Nanobody design against a GTP pyrophosphokinase

The target was a GTP pyrophosphokinase from Sarumanvirus, and the sequence used may represent just one domain of the protein.

Target sequence: MKIILDAIAFANEKHAGQVRRGSGDPYITHTLAVSYIVAAYKKSKKLPELLVAAILHDILEDTDTTFEELVARFGPLVASLVLELTNDEVQIKVLGKLAYQQNKVRGLSSYGLVLKLADRLHNVSDQPTLKMISDTEDLMATLVRQRKLSKTHKALVAAILKECQAQKDRICGVTHSVMTQHLTQR

The site was a helical surface with mixed chemistry. A hydrophobic patch, made of target A141, V144, V157, A158 and L161, was bordered by the acidic E137 and D138 and the basic R145 and K154. The binder was a nanobody (VHH), numbered here sequentially along its chain rather than by an antibody scheme.

Starting nanobody: QVQLVESGGGLVQAGGSLRLSCTASGYNFIVLYMAWYRQAPGKERELVAAISLSGRTDYADSVKGRFTISRDNTKNTVSLQMDSLKPEDTAVYYCNAEVFSLDSAEYEVFWGQGTQVTVSS

All structures and effects on binding were computer predictions, not measurements. In the starting model, the nanobody's CDR1 lay against target A141, R145 and L161, while CDR2 faced the acidic edge. CDR3 covered much of the hydrophobic patch and formed salt bridges from its E98 and E106 to target R145 and K154, respectively. Each variant was built on the best design up to that point, called the reference, and compared with it.

1. The change I30S replaced a CDR1 isoleucine that only grazed target L161 and Q165. Predicted stability of the complex was essentially unchanged, and the starting design remained the reference. The serine kept a faint contact with L161. Position 30 seemed to lie at the rim of the interface, where a hydrophobic side chain had little surface to bury and so little to lose.

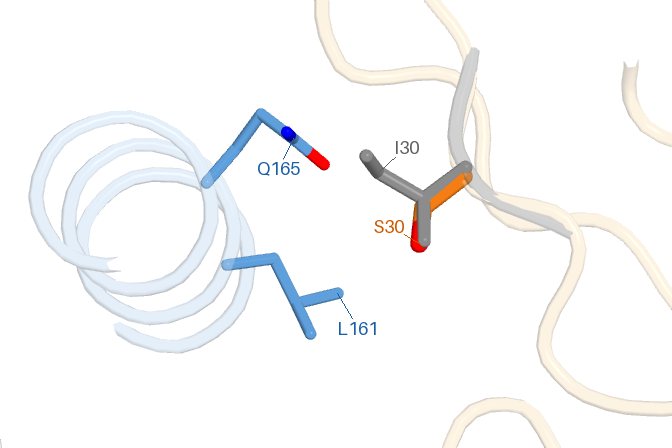
I30S beside target L161 and Q165, with the old side chain in gray, the new one in orange and target residues in blue. These views use one predicted model apiece and draw its polar contacts as dashes; the text counts only contacts that most of the models share.

2. In CDR3, Y107 rested against target V144 and R145, and Y107M exchanged its ring for a flexible, nonpolar chain. The variant was a poorer predicted binder and was set aside. Methionine still reached V144 but no longer lay against R145. A flat aromatic ring can cover both a hydrophobic residue and the side of an arginine, and the narrower methionine apparently did only part of that job.

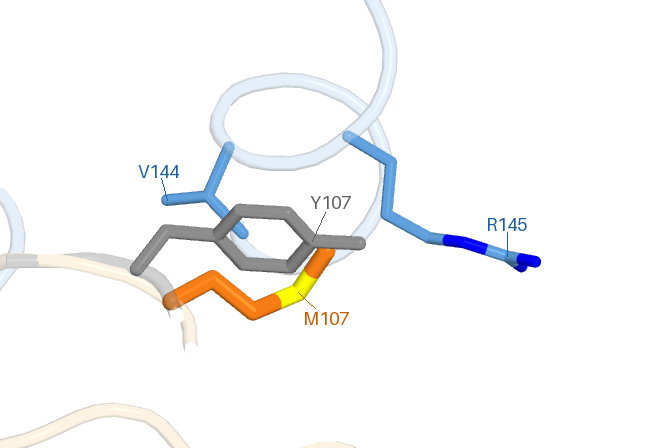
Y107M with target V144 and R145.

3. L53F put an aromatic ring in CDR2, where the leucine had leaned on target E137. This was predicted to destabilize the complex severely, so L53 stayed. The variant could not be placed reliably on the target, which left no new contacts to interpret. One possibility was that the space beside E137 accepted leucine but not a larger, more rigid ring.

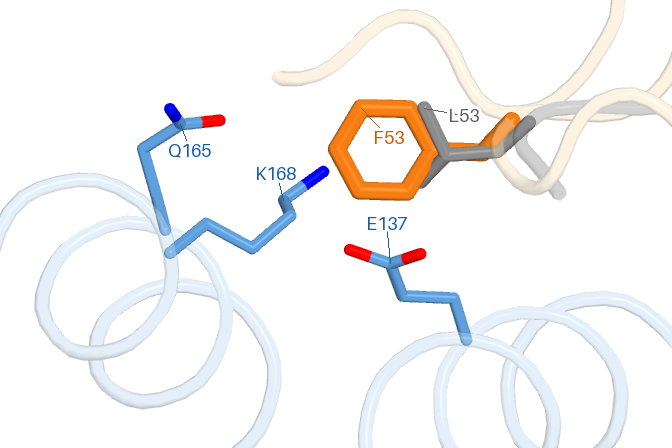
L53F with target E137, Q165 and K168.

4. The nanobody's F100, in CDR3, sat on target V144, V157, A158 and L161, and F100Y added a hydroxyl to its ring. The result was a better predicted binder, which became the reference. Tyrosine kept the hydrophobic contacts and added a hydrogen bond to the backbone of target K154. Elsewhere in the nanobody, S52 lost its hydrogen bond to target D138, and S54 its packing against target S134. The gain probably came from anchoring the ring's tip to a polar partner without giving up any of the patch.

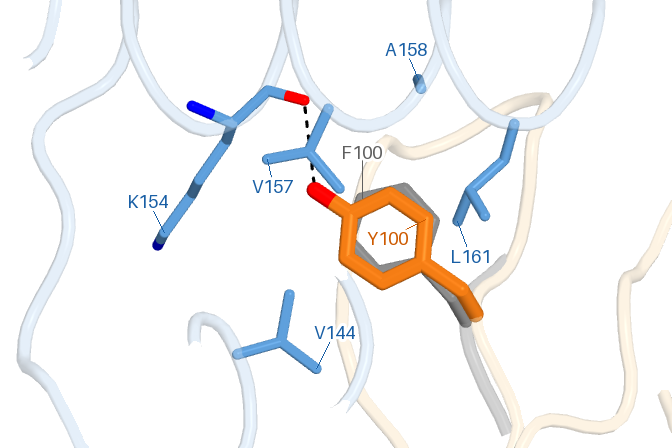
F100Y among target V144, K154, V157, A158 and L161.

5. A105P changed a CDR3 alanine whose contact was with target K154. Proline was predicted to stabilize the complex, and it was carried forward along with Y100. Its ring touched target A155 and A158 as well as K154, and the nanobody's S54 regained its contact with target S134. Proline offers more nonpolar surface than alanine and also restricts the backbone, so both fuller packing and a stiffer loop may have contributed.

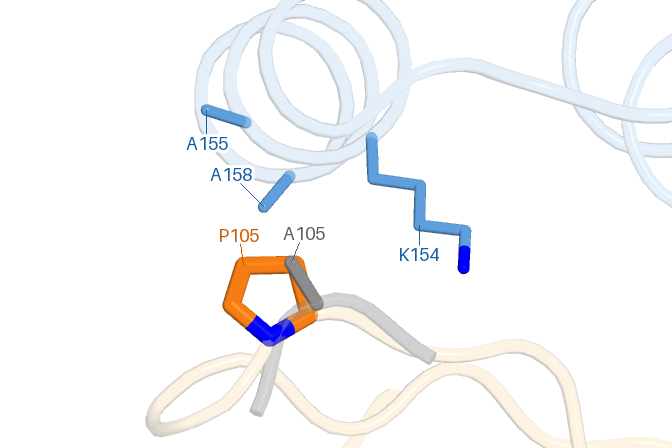
A105P against target K154, A155 and A158.

6. By this point S52, in CDR2, made only marginal contact with target D138. S52T added a methyl group while retaining the hydroxyl. The complex was predicted to be about as stable as before, and the reference kept its serine. Threonine was similarly marginal at D138, while the nanobody's Y33 lost its packing against target R145. Either small polar residue seemed acceptable at a position so lightly involved.

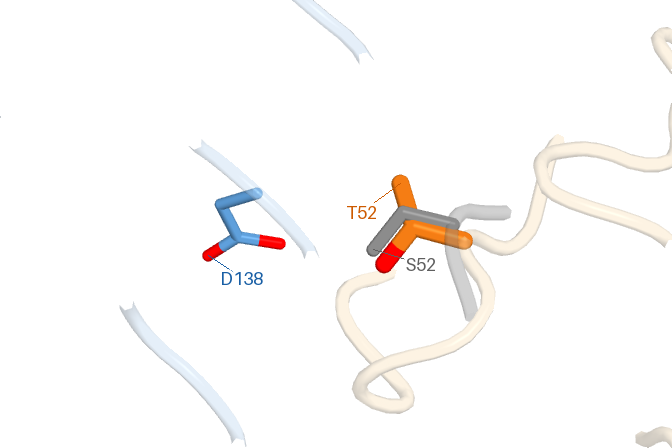
S52T near target D138.

7. S54R placed a long, positive side chain in CDR2, where serine had touched target S134 and hydrogen-bonded to D138. A poorer predicted binder resulted, and the change was dropped. Yet the arginine formed salt bridges with target D135 and D138, packed against S134 and D138, and hydrogen-bonded to the S134 backbone. These contacts did not explain the loss. The cost of immobilizing a long side chain and stripping water from its charge may have outweighed them, a reminder that added contacts need not mean added stability.

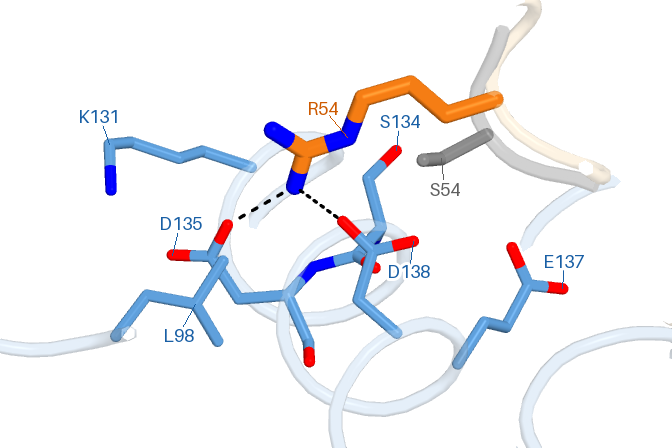
S54R with nearby target residues, including S134, D135, E137 and D138.

8. The CDR1 residue Y33 lay against target A141 and R145, and Y33K replaced it with a positively charged lysine. Predicted binding was about level with the reference, which was retained. The nanobody shifted on the target, and the lysine ended up near the like charge of R145, without the tyrosine's packing. Both features would ordinarily be unfavorable. The shift may have compensated, but the contacts gave no clear account of the neutral result.

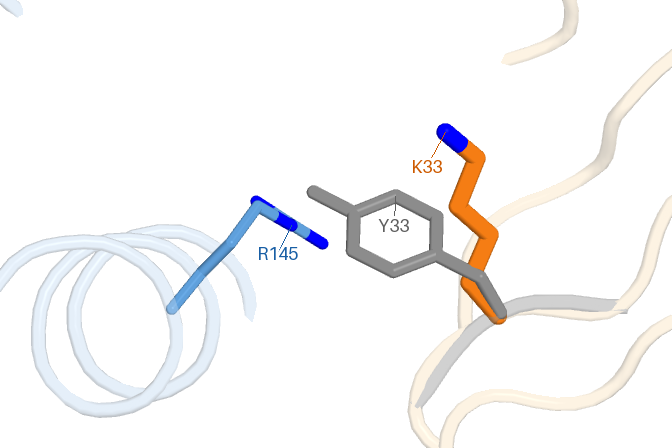
Y33K near target R145, with the old binder laid onto the new pose.

9. Two changes came together, F29I in CDR1 and T57I in CDR2, at positions that had no persistent contact with the target. The pair was predicted to stabilize the complex, and both joined Y100 and P105 in the reference. Neither isoleucine made a lasting target contact either, so direct interactions did not explain the gain. An effect on the shape or internal packing of the loops was plausible. Because the changes were never tested apart, neither could be credited alone.

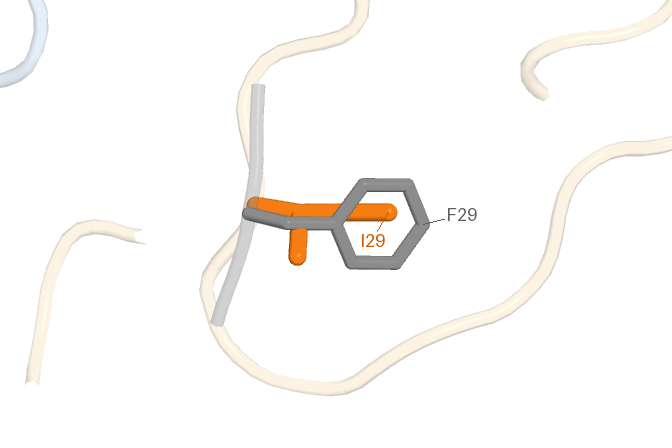
F29I, with no target residue close enough to be drawn.

10. Y107A reduced the CDR3 tyrosine that covered target V144 and R145 to a methyl side chain. This variant was a much poorer predicted binder and was discarded. Alanine had no stable contact with the target, and the nanobody moved. Its I30 settled against target L161, and its L32 traded L161 for V144 and R145. Its Y33 also came away from R145, and its Y100 lost the hydrogen bond to the K154 backbone. The ring at 107 thus appeared to help hold the whole nanobody in register.

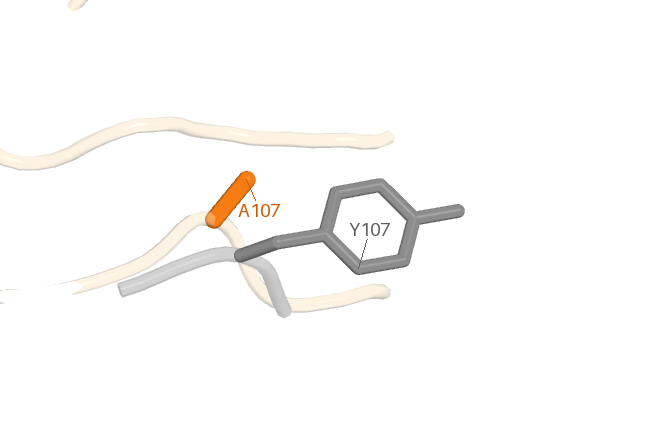
Y107A, with the old binder laid onto the new pose and no target residue near enough to be drawn.

11. L32A shortened a CDR1 leucine that contacted target A141 and L161, while L53I moved the branch point of the CDR2 leucine beside target E137. Together they were predicted to destabilize the complex greatly, and both leucines were kept. No dependable binding pose emerged. Alanine may have left a gap over the hydrophobic patch, isoleucine may have fitted badly at 53, or both; this variant could not separate the causes.

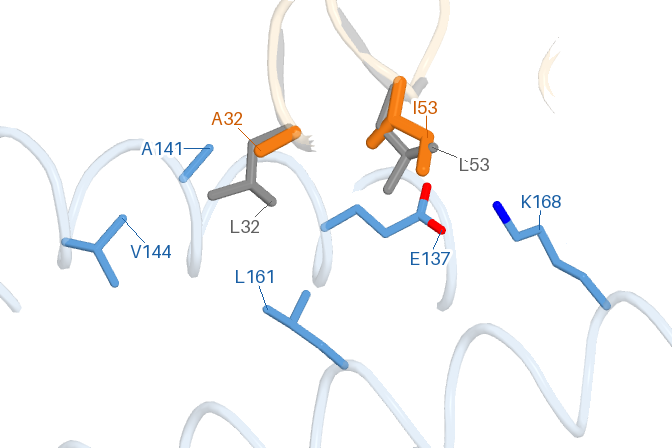
L32A and L53I, with the variant laid onto the earlier design's pose, near target E137, A141, V144, L161 and K168.

12. Y107G removed altogether the CDR3 side chain that rested on target V144 and R145. The predicted destabilization was large, and the reference stood. Glycine merely brushed V144, and it may also have loosened the loop. The series at this position followed a simple pattern: methionine kept part of the tyrosine's packing and cost less, whereas alanine and glycine kept almost none and cost far more.

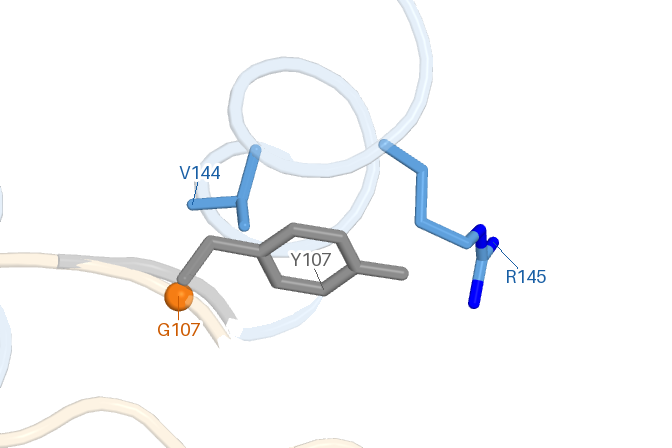
Y107G with target V144 and R145.

13. The nanobody's Y100 covered target V144, V157, A158 and L161 and hydrogen-bonded to the K154 backbone. Y100N substituted a smaller polar amide. It gave a far poorer predicted binder and was not adopted. The model offered no trustworthy placement for this variant. Asparagine can form hydrogen bonds, but it presumably lacked both the reach and the nonpolar surface to replace the ring.

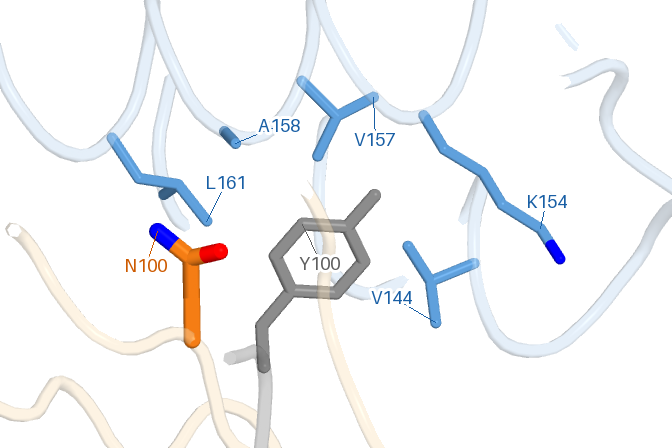
Y100N with target V144, K154, V157, A158 and L161.

14. S54Y introduced a bulky aromatic residue in place of the CDR2 serine that contacted target S134 and D138. The complex was predicted to be strongly destabilized, so serine remained. In a shifted pose, the tyrosine hydrogen-bonded to target Q91 and lay against the target's own Y100, N103, K104 and G107. The nanobody's R56 lost its salt bridge to target D138. Taken with the arginine variant, this suggested that a large side chain at 54 was hard to accommodate, even when it found partners.

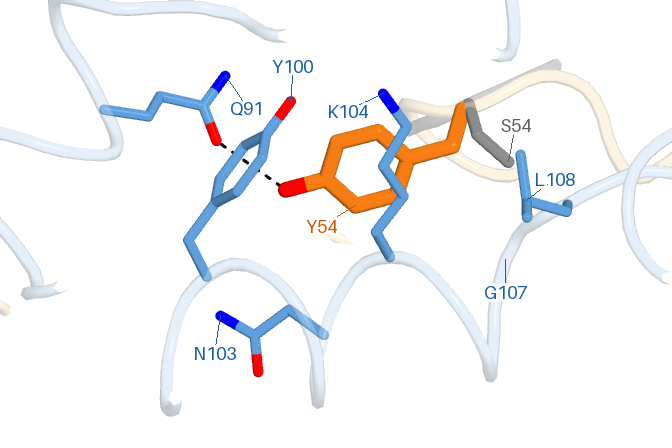
S54Y near target Q91, Y100, N103, K104 and G107, with the old binder laid onto the new pose.

15. In the current reference, the CDR1 residue Y33 packed against target A141 and R145 and also hydrogen-bonded to R145. Y33Q replaced it with a neutral amide. The variant was a much poorer predicted binder, with no reliable pose, and was rejected. Loss of the ring could not be the whole explanation, since lysine had been tolerated here, although in an earlier reference. The contacts left that difference unresolved.

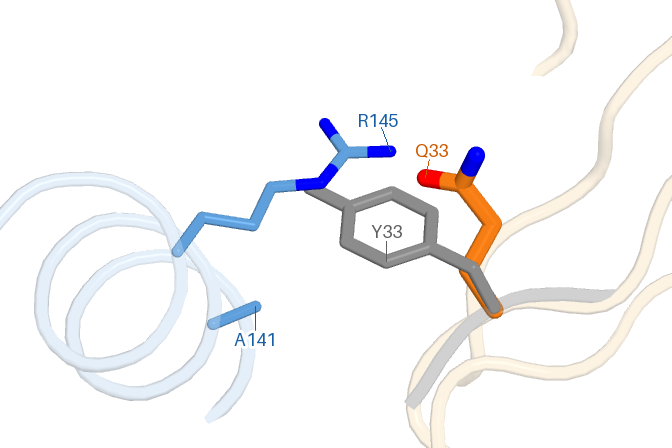
Y33Q near target A141 and R145, with the variant laid onto the earlier design's pose.

16. Y100S kept a hydroxyl but removed the CDR3 ring that spanned target V144, V157, A158 and L161 and reached the K154 backbone. This change was predicted to destabilize the complex sharply, and the reference was left as it was. No convincing arrangement of the two proteins was found. As with asparagine, the likely problem was an uncovered hydrophobic patch. The hydroxyl seemed useful only when carried on a ring that filled the site.

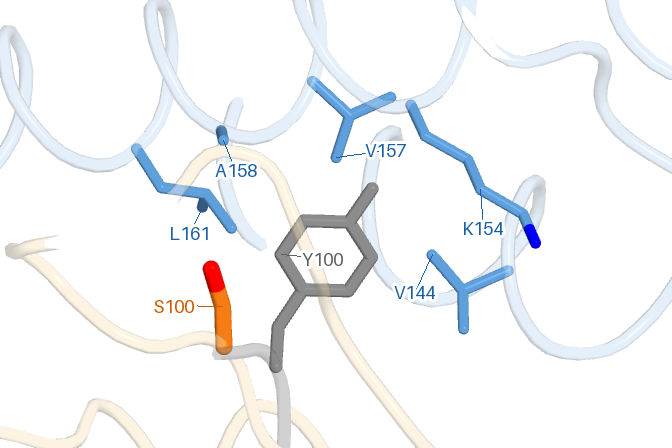
Y100S with target V144, K154, V157, A158 and L161.

The best design overall was variant 9, carrying F29I, T57I, F100Y and A105P. It was a far better predicted binder than the starting nanobody, and its interface was modelled with confidence.

Final nanobody: QVQLVESGGGLVQAGGSLRLSCTASGYNIIVLYMAWYRQAPGKERELVAAISLSGRIDYADSVKGRFTISRDNTKNTVSLQMDSLKPEDTAVYYCNAEVYSLDSPEYEVFWGQGTQVTVSS

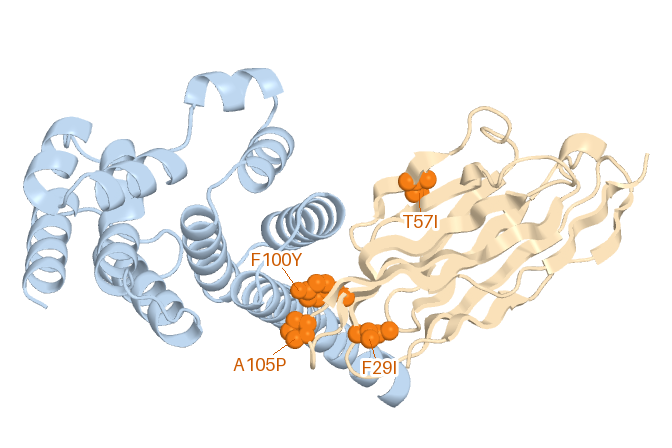
The whole final complex, with the target in pale blue, the binder in pale orange and the side chains that differ from the start as orange spheres.

For this target, the predictions favored an interface built around aromatic residues in CDR3. Nanobody position 100 did best with tyrosine, which covered the hydrophobic patch and reached the backbone of target K154. Position 107 also did best with tyrosine, lying across target V144 and R145, and proline at 105 fitted against target K154, A155 and A158. Around this core, the nanobody's R56, E98 and E106 paired with target D138, R145 and K154, respectively, although their importance was not tested.

In the other loops, the predictions favored a small serine at 54 and keeping the leucines at 32 and 53, with L32 tested only as part of a pair. Tyrosine was a reasonable choice at 33, where lysine was tolerated and glutamine was not. Isoleucines at 29 and 57 helped as a pair, while 30 and 52 each accepted the alternative tried. The changes to avoid, by these predictions, were small polar residues at 100, loss of the ring at 107, phenylalanine at 53 and large side chains at 54, even one whose charge complemented the target.